The starting design was a 126-residue nanobody against an ArnR1-like winged helix-turn-helix domain-containing protein. All structures and binding effects here were computed, not measured.

Target: MKLGKEQIKDWIIFKLSYKRIWEKRHISETNLVKPYKEMKKNIIKQADILVKEGILVKFPHTGETHYHLNPRMGDKIKEIVRGYKP

Starting design: EVQLVESGGGLVQPGGSLRLSCAASGFTFSGYAMYWVRQAPGKGLEWVATILPFFNEKYYVDSVKGRFTISRDNAKKSLYLQMNSLRAEDTAVYYCARGRYPLGGETGTDNGVEYRGQGTLVTVSS

Co-folded model of the target and the binder:
Amino acid sequence: MKLGKEQIKDWIIFKLSYKRIWEKRHISETNLVKPYKEMKKNIIKQADILVKEGILVKFPHTGETHYHLNPRMGDKIKEIVRGYKP
Amino acid sequence: EVQLVESGGGLVQPGGSLRLSCAASGFTFSGYAMYWVRQAPGKGLEWVATILPFFNEKYYVDSVKGRFTISRDNAKKSLYLQMNSLRAEDTAVYYCARGRYPLGGETGTDNGVEYRGQGTLVTVSS
């Protein structure tokens, strides 16, 4: 089975929700892609699409791009996550 | 059609170990997130662990982290839960469950229904 763009998006959302990376916490680009460094380009491309969709927020911090879930989209994010756990 | 059959439950002393299995059929197993939930006597359902179909990403409720390991074998269409350092509070009927949608799939590309097996009983008692 091929790993698709939507699968990477769902993984990012689930990972950040699980780690509780909302507005007061944030994750570096390096840690976002772990442990799949070889897929960094693809993962960051999808993270940036999620920023354009309003699901993520990105900003520069300590010389690197950081991301967090957008709390204003909390209901939509929880609905996506609910498809993978109760 | 869709079937999930849990096995491997039993009676075990505190500190002991059990390995639960779930045999899946009737759907494309490799495309779905799979999870374990449990229900202690007289209580509601509690989520235990989820494994995603890609990346093999694994997630756990805090109370079982470091003690339980979820895994899957897509070739055998099987889901597993290795439970170590068992405690009395882990006593429950454990259910294997399939997520409502394939990861990255559109709503409605399948029936959109969460499926759950009949469960296997784990009793942790002195």

Numbering is sequential along each chain, with no antibody scheme. In the binder's CDR2, Phe54, Phe55 and Tyr59 covered a largely hydrophobic target surface that included Leu3, Trp11, Phe14, Tyr18 and Tyr36. Binder Ala33, Tyr35, Val37, Trp47 and Thr50 cradled the target's C-terminal Tyr84 to Pro86, while CDR3 reached target Gln7, Asp10 and Tyr84. This design was the first reference, meaning the best design so far.

## Variant 1

Glu57→Gln changed a CDR2 residue that lay against target Tyr36 and hydrogen-bonded to it. The mutation was predicted to disfavor complex formation and was dropped. No reliable pose emerged. Since glutamine has nearly glutamate's shape, the charged carboxylate may have mattered.

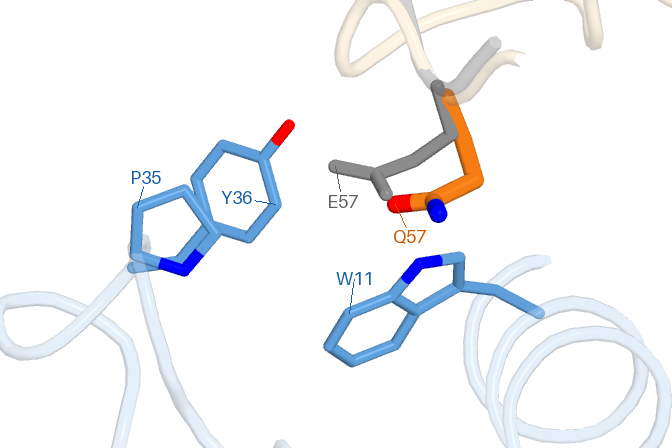
Binder Glu57→Gln on the reference pose near target Trp11 and Tyr36, with the old side chain gray, the new one orange and target residues blue. Only one of the repeated predictions is pictured each time, with dashes for its possible hydrogen bonds; the discussion ignores those that don't recur across predictions.

## Variant 2

Glu57→Gln was paired with Tyr101→Asp in CDR3, where the tyrosine had grazed target Tyr84. The prediction was a poorer binder than the reference, with an uncertain pose. Gln57 alone had already been unfavorable, so the aspartate's own effect remained unclear.

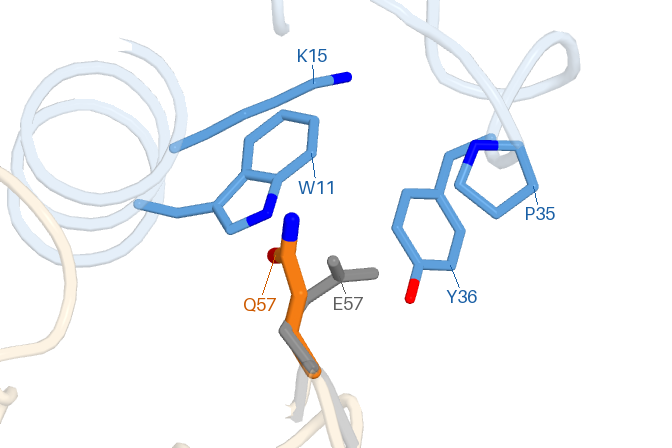
Binder Glu57→Gln on the reference pose, beside target Trp11, Lys15 and Tyr36.

## Variant 3

Tyr59→Val replaced a CDR2 ring resting on target Phe14 and Tyr18. Once it was introduced, the predicted interaction weakened. The binder could not be placed with confidence, but valine was probably too short to span both aromatic partners.

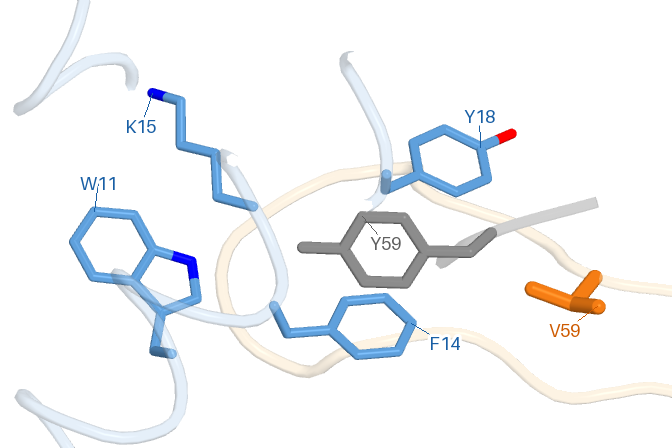
Binder Tyr59→Val with target Trp11, Phe14 and Tyr18.

## Variant 4

Leu52→Phe in CDR2 came with Leu103→Tyr in CDR3. Leu52 had only brushed target Trp11 and Phe14, while Leu103 lay against Gln7 and Tyr84. The modelled interface was more stable, and this variant became the reference.

The pose shifted. Phe52 nestled against target Trp11, Phe14 and Tyr84, whereas Tyr103 just reached Gln7. Binder Tyr59 gained a hydrogen bond to target Trp11, and binder Tyr35 and Trp47 met target Tyr84 and Tyr18, respectively. Better filling of the aromatic pocket was a plausible cause, though neither mutation was tested alone.

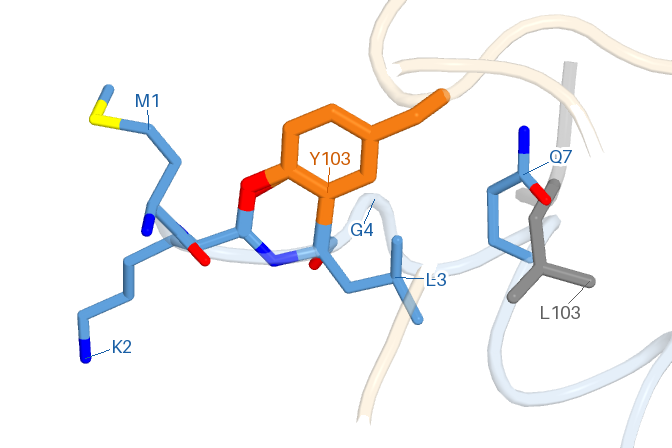
Binder Leu103→Tyr near target Leu3 and Gln7, with the old binder laid onto the new pose.

## Variant 5

Ala33→Leu in CDR1 accompanied Tyr59→Phe. Ala33 had touched target Tyr84, and Tyr59 had contacted Trp11, Phe14 and Tyr18. The pair was predicted to disfavor complex formation. Leu33 still met Tyr84, but binder Arg100 no longer did, and Phe59 lost both packing and hydrogen bonding with Trp11. The missing hydroxyl or crowding by leucine could have been responsible.

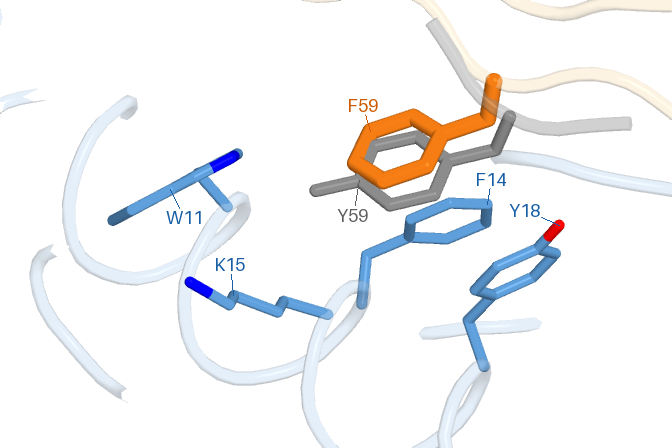
Binder Tyr59→Phe with target Trp11, Phe14 and Tyr18.

## Variant 6

Pro53→Ala altered a CDR2 residue in faint contact with target Gln7. The result was a better predicted binder, which became the reference. Ala53 only skimmed target Met1 and Gln7, so contacts did not explain the gain. Removing proline may have relaxed the backbone between binder Phe52 and Phe54.

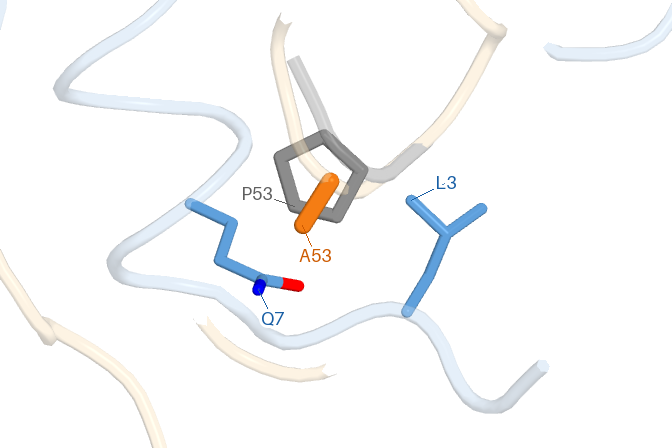
Binder Pro53→Ala near target Leu3 and Gln7.

## Variant 7

Phe52→Lys and Phe55→Trp changed CDR2 together. Phe52 had sat against target Trp11, Phe14 and Tyr84, and Phe55 against Trp11, Tyr36, Met39 and Ile43. With both introduced, the computed interaction weakened sharply, leaving no dependable pose. Burying a charge was probably costly, and tryptophan may also have been too bulky.

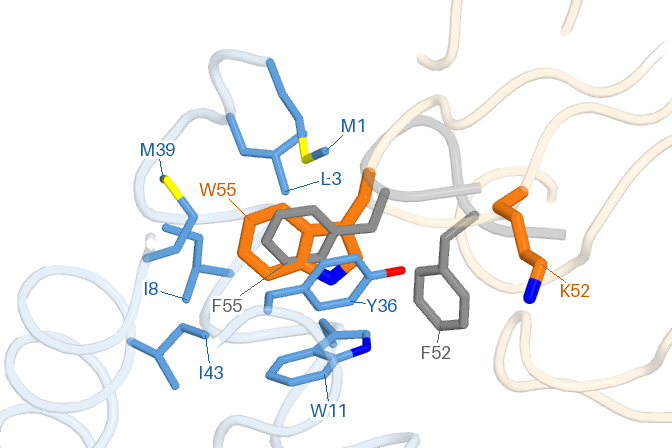
Binder Phe55→Trp and Phe52→Lys with target Trp11, Tyr36, Met39 and Ile43.

## Variant 8

Arg100→His changed a CDR3 residue that leaned on target Gly83 and shared a backbone hydrogen bond with it. The modelled interface was less stable afterwards. His100 still touched Gly83, but its backbone bonded to target Tyr84 instead. Neighboring binder Pro102 traded target Glu6 and Gln7 for Ile80, and binder Trp47 lost target Tyr18. Despite new contacts from binder Tyr101, the loop may have sat less well without arginine.

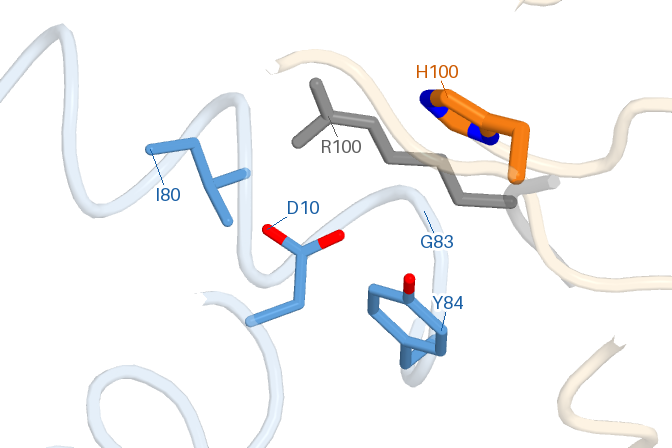
Binder Arg100→His with target Asp10, Ile80, Gly83 and Tyr84.

## Variant 9

Ala53→Pro was combined with Glu106→Val in CDR3. Ala53 had grazed target Met1 and Gln7, and Glu106 had no lasting contact. The combination was expected to disfavor complex formation. Val106 found no partner, Pro53 brushed Gln7, and binder Tyr101 replaced Pro102 against that glutamine. Given variant 6, the returning proline was the likelier cause.

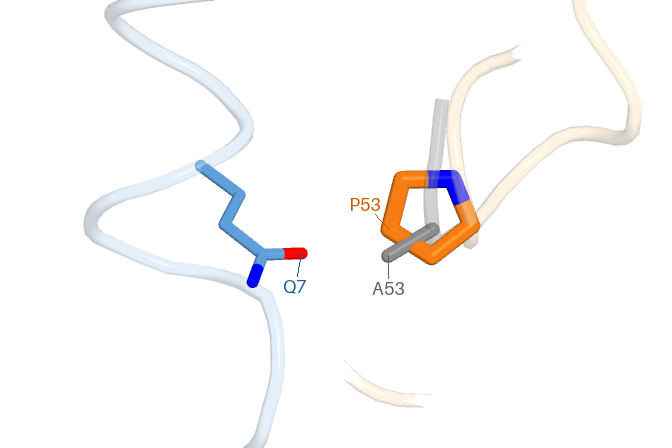
Binder Ala53→Pro beside target Gln7.

## Variant 10

Phe52→Ser removed the binder ring lying among target Trp11, Phe14 and Tyr84. The prediction was a far poorer binder than the reference, without a trustworthy pose. This single mutation showed the weight of position 52, where a small polar side chain presumably left the aromatic pocket unfilled.

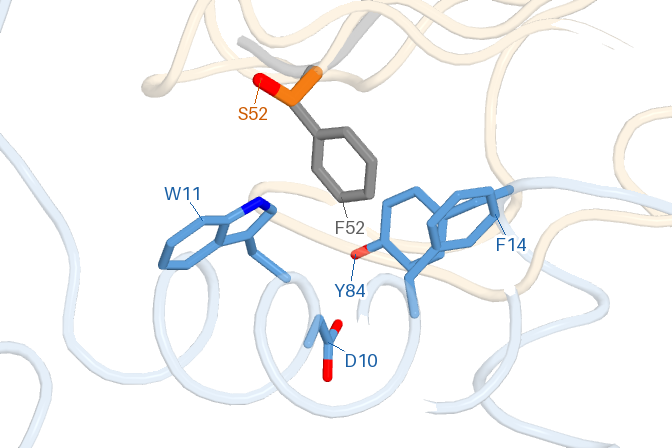
Binder Phe52→Ser on the reference pose, among target Trp11, Phe14 and Tyr84.

## Variant 11

Ser30→Ile changed a CDR1 residue that had lightly touched target Met1. Once it was introduced, the predicted interaction weakened. Ile30 made no persistent target contact, and so small a change at the rim did not explain the result.

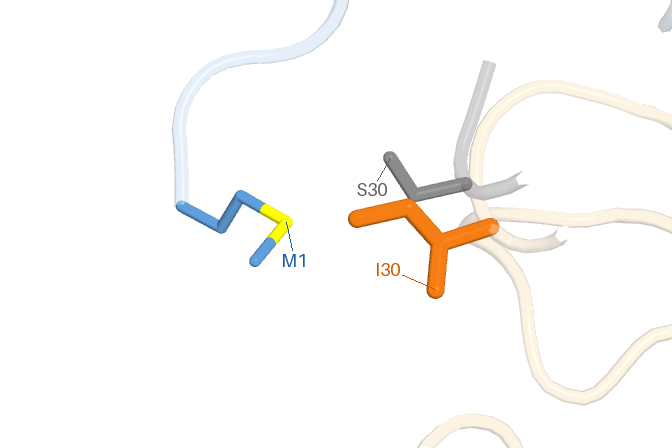
Binder Ser30→Ile near target Met1.

## Variant 12

Thr50→Ile in CDR2 came with Arg100→Gly. The old residues had hydrogen-bonded to the target backbone at Tyr84 and Gly83, respectively. The computed interface was less stable. Ile50 packed against target Phe14 and Tyr84, and Gly100 scarcely reached Tyr84. Both hydrogen bonds vanished, as did one from binder Phe55's backbone to target Tyr36. Lost polar anchoring or a floppier CDR3 could have outweighed the added packing.

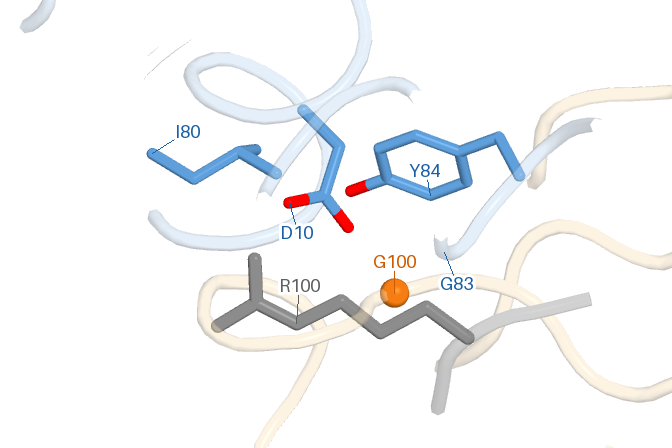
Binder Arg100→Gly with target Asp10, Gly83 and Tyr84.

## Variant 13

Phe54→Tyr was paired with Arg100→Gln. Phe54 had covered target Leu3, Ile8 and Trp11, while Arg100 held Gly83. The pair was predicted to disfavor complex formation. Tyr54 now contacted Gln7 and Ile8, and Gln100 kept the Gly83 contacts while adding a backbone hydrogen bond to Tyr84. The hydroxyl may have suited the nonpolar patch poorly, or arginine's charge may have been missed.

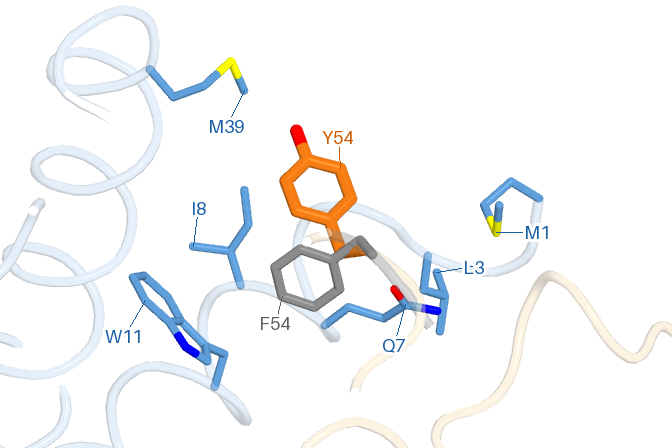
Binder Phe54→Tyr with target Leu3, Gln7, Ile8 and Trp11.

## Variant 14

Tyr35→Lys in CDR1 accompanied Val113→Ile in CDR3. Tyr35 had supported target Tyr84 and Pro86, and Val113 had just reached Pro86. This gave a much poorer predicted binder than the reference. Lys35 hydrogen-bonded to the target's Gly83 backbone but lost the ring's packing, and Ile113 had no stable contact. Losing the aromatic platform seemed the likelier cause, though it was not isolated.

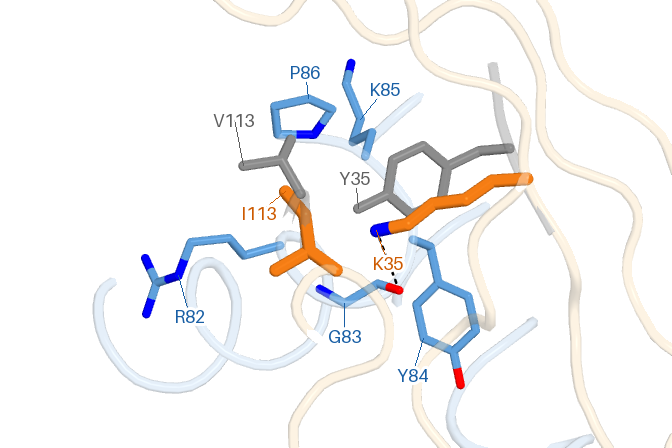
Binder Tyr35→Lys and Val113→Ile with target Gly83, Tyr84 and Pro86.

## Variant 15

Tyr101→Asn and Tyr103→Leu replaced CDR3 tyrosines that lacked consistent target contacts in the reference. With both introduced, the predicted interaction strengthened, and this variant became the reference. Leu103 settled on target Leu3 and Glu6, Asn101 brushed Leu3, and binder Arg100 gained contact with target Ile80. Smaller side chains may have let the loop sit closer, but neither could be credited alone.

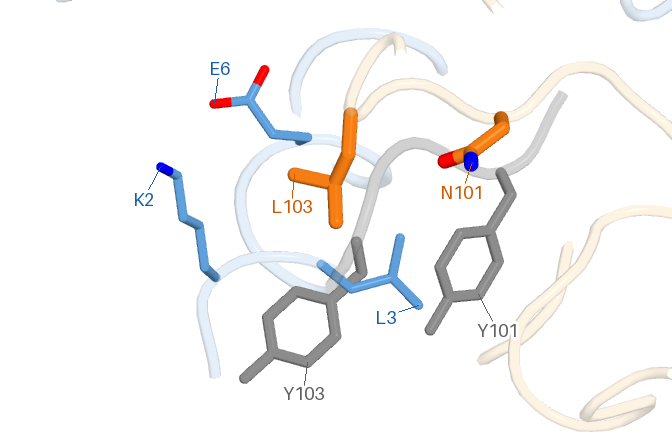
Binder Tyr103→Leu and Tyr101→Asn near target Leu3 and Glu6, with the old binder laid onto the new pose.

## Variant 16

Asn101→Ile and Gly108→Asn both lay in CDR3, where Asn101 had grazed target Leu3 and Gly108 had no regular partner. The modelled interface was less stable. Ile101 skimmed target Asp10, and Asn108 remained unengaged. Binder Phe55, Leu103 and Val113 lost target Ile43, Leu3 and Pro86, respectively, suggesting an indirect effect through loop shape.

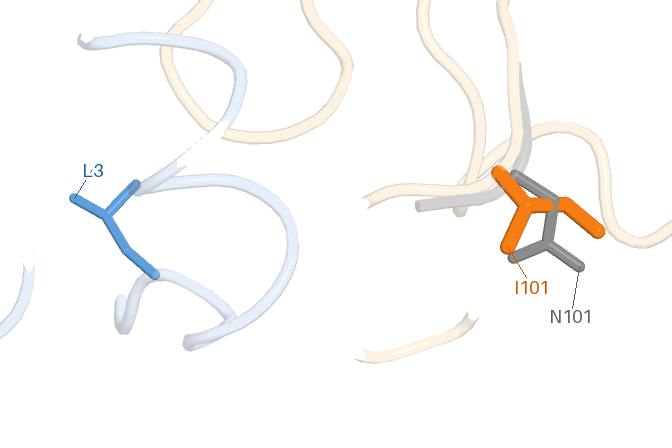
Binder Asn101→Ile near target Leu3.

## The resulting design

Variant 15 was the best overall, carrying Leu52→Phe, Pro53→Ala and Tyr101→Asn, with position 103 back at leucine. It was predicted to bind far better than the start, and its interface was modelled with moderate confidence.

Final design: EVQLVESGGGLVQPGGSLRLSCAASGFTFSGYAMYWVRQAPGKGLEWVATIFAFFNEKYYVDSVKGRFTISRDNAKKSLYLQMNSLRAEDTAVYYCARGRNPLGGETGTDNGVEYRGQGTLVTVSS

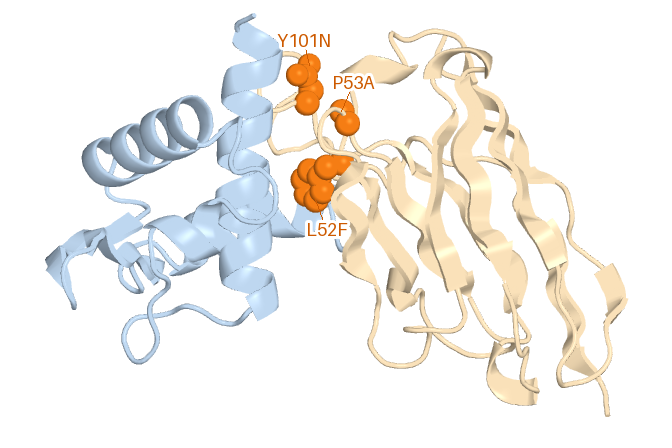
The final complex, with the target pale blue, the binder pale orange and side chains that differ from the start as orange spheres.

For this target, the predictions favored an aromatic CDR2. Binder Phe52 filled the space among target Trp11, Phe14 and Tyr84, Phe54 lay on Gln7 and Ile8, and Phe55 covered Trp11, Tyr36, Met39 and Ile43. Hydrogen bonds bordered this core, from binder Glu57 to target Tyr36, Tyr59 to Trp11, and Thr50 to the Tyr84 backbone.

They also favored binder Tyr35 against target Tyr84 and Pro86, alanine over proline at 53, and Asn101 with Leu103 over a pair of tyrosines. Every variant replacing binder Arg100 fared worse, and in the final model it held the target's Gly83 backbone and formed a salt bridge with Asp10.

The changes to avoid most were those putting a small polar or charged residue in place of the binder's ring at 52 or 35, which accompanied the largest predicted losses. Hydrophobic substitutions at peripheral binder positions 30 and 106 brought no sign of benefit.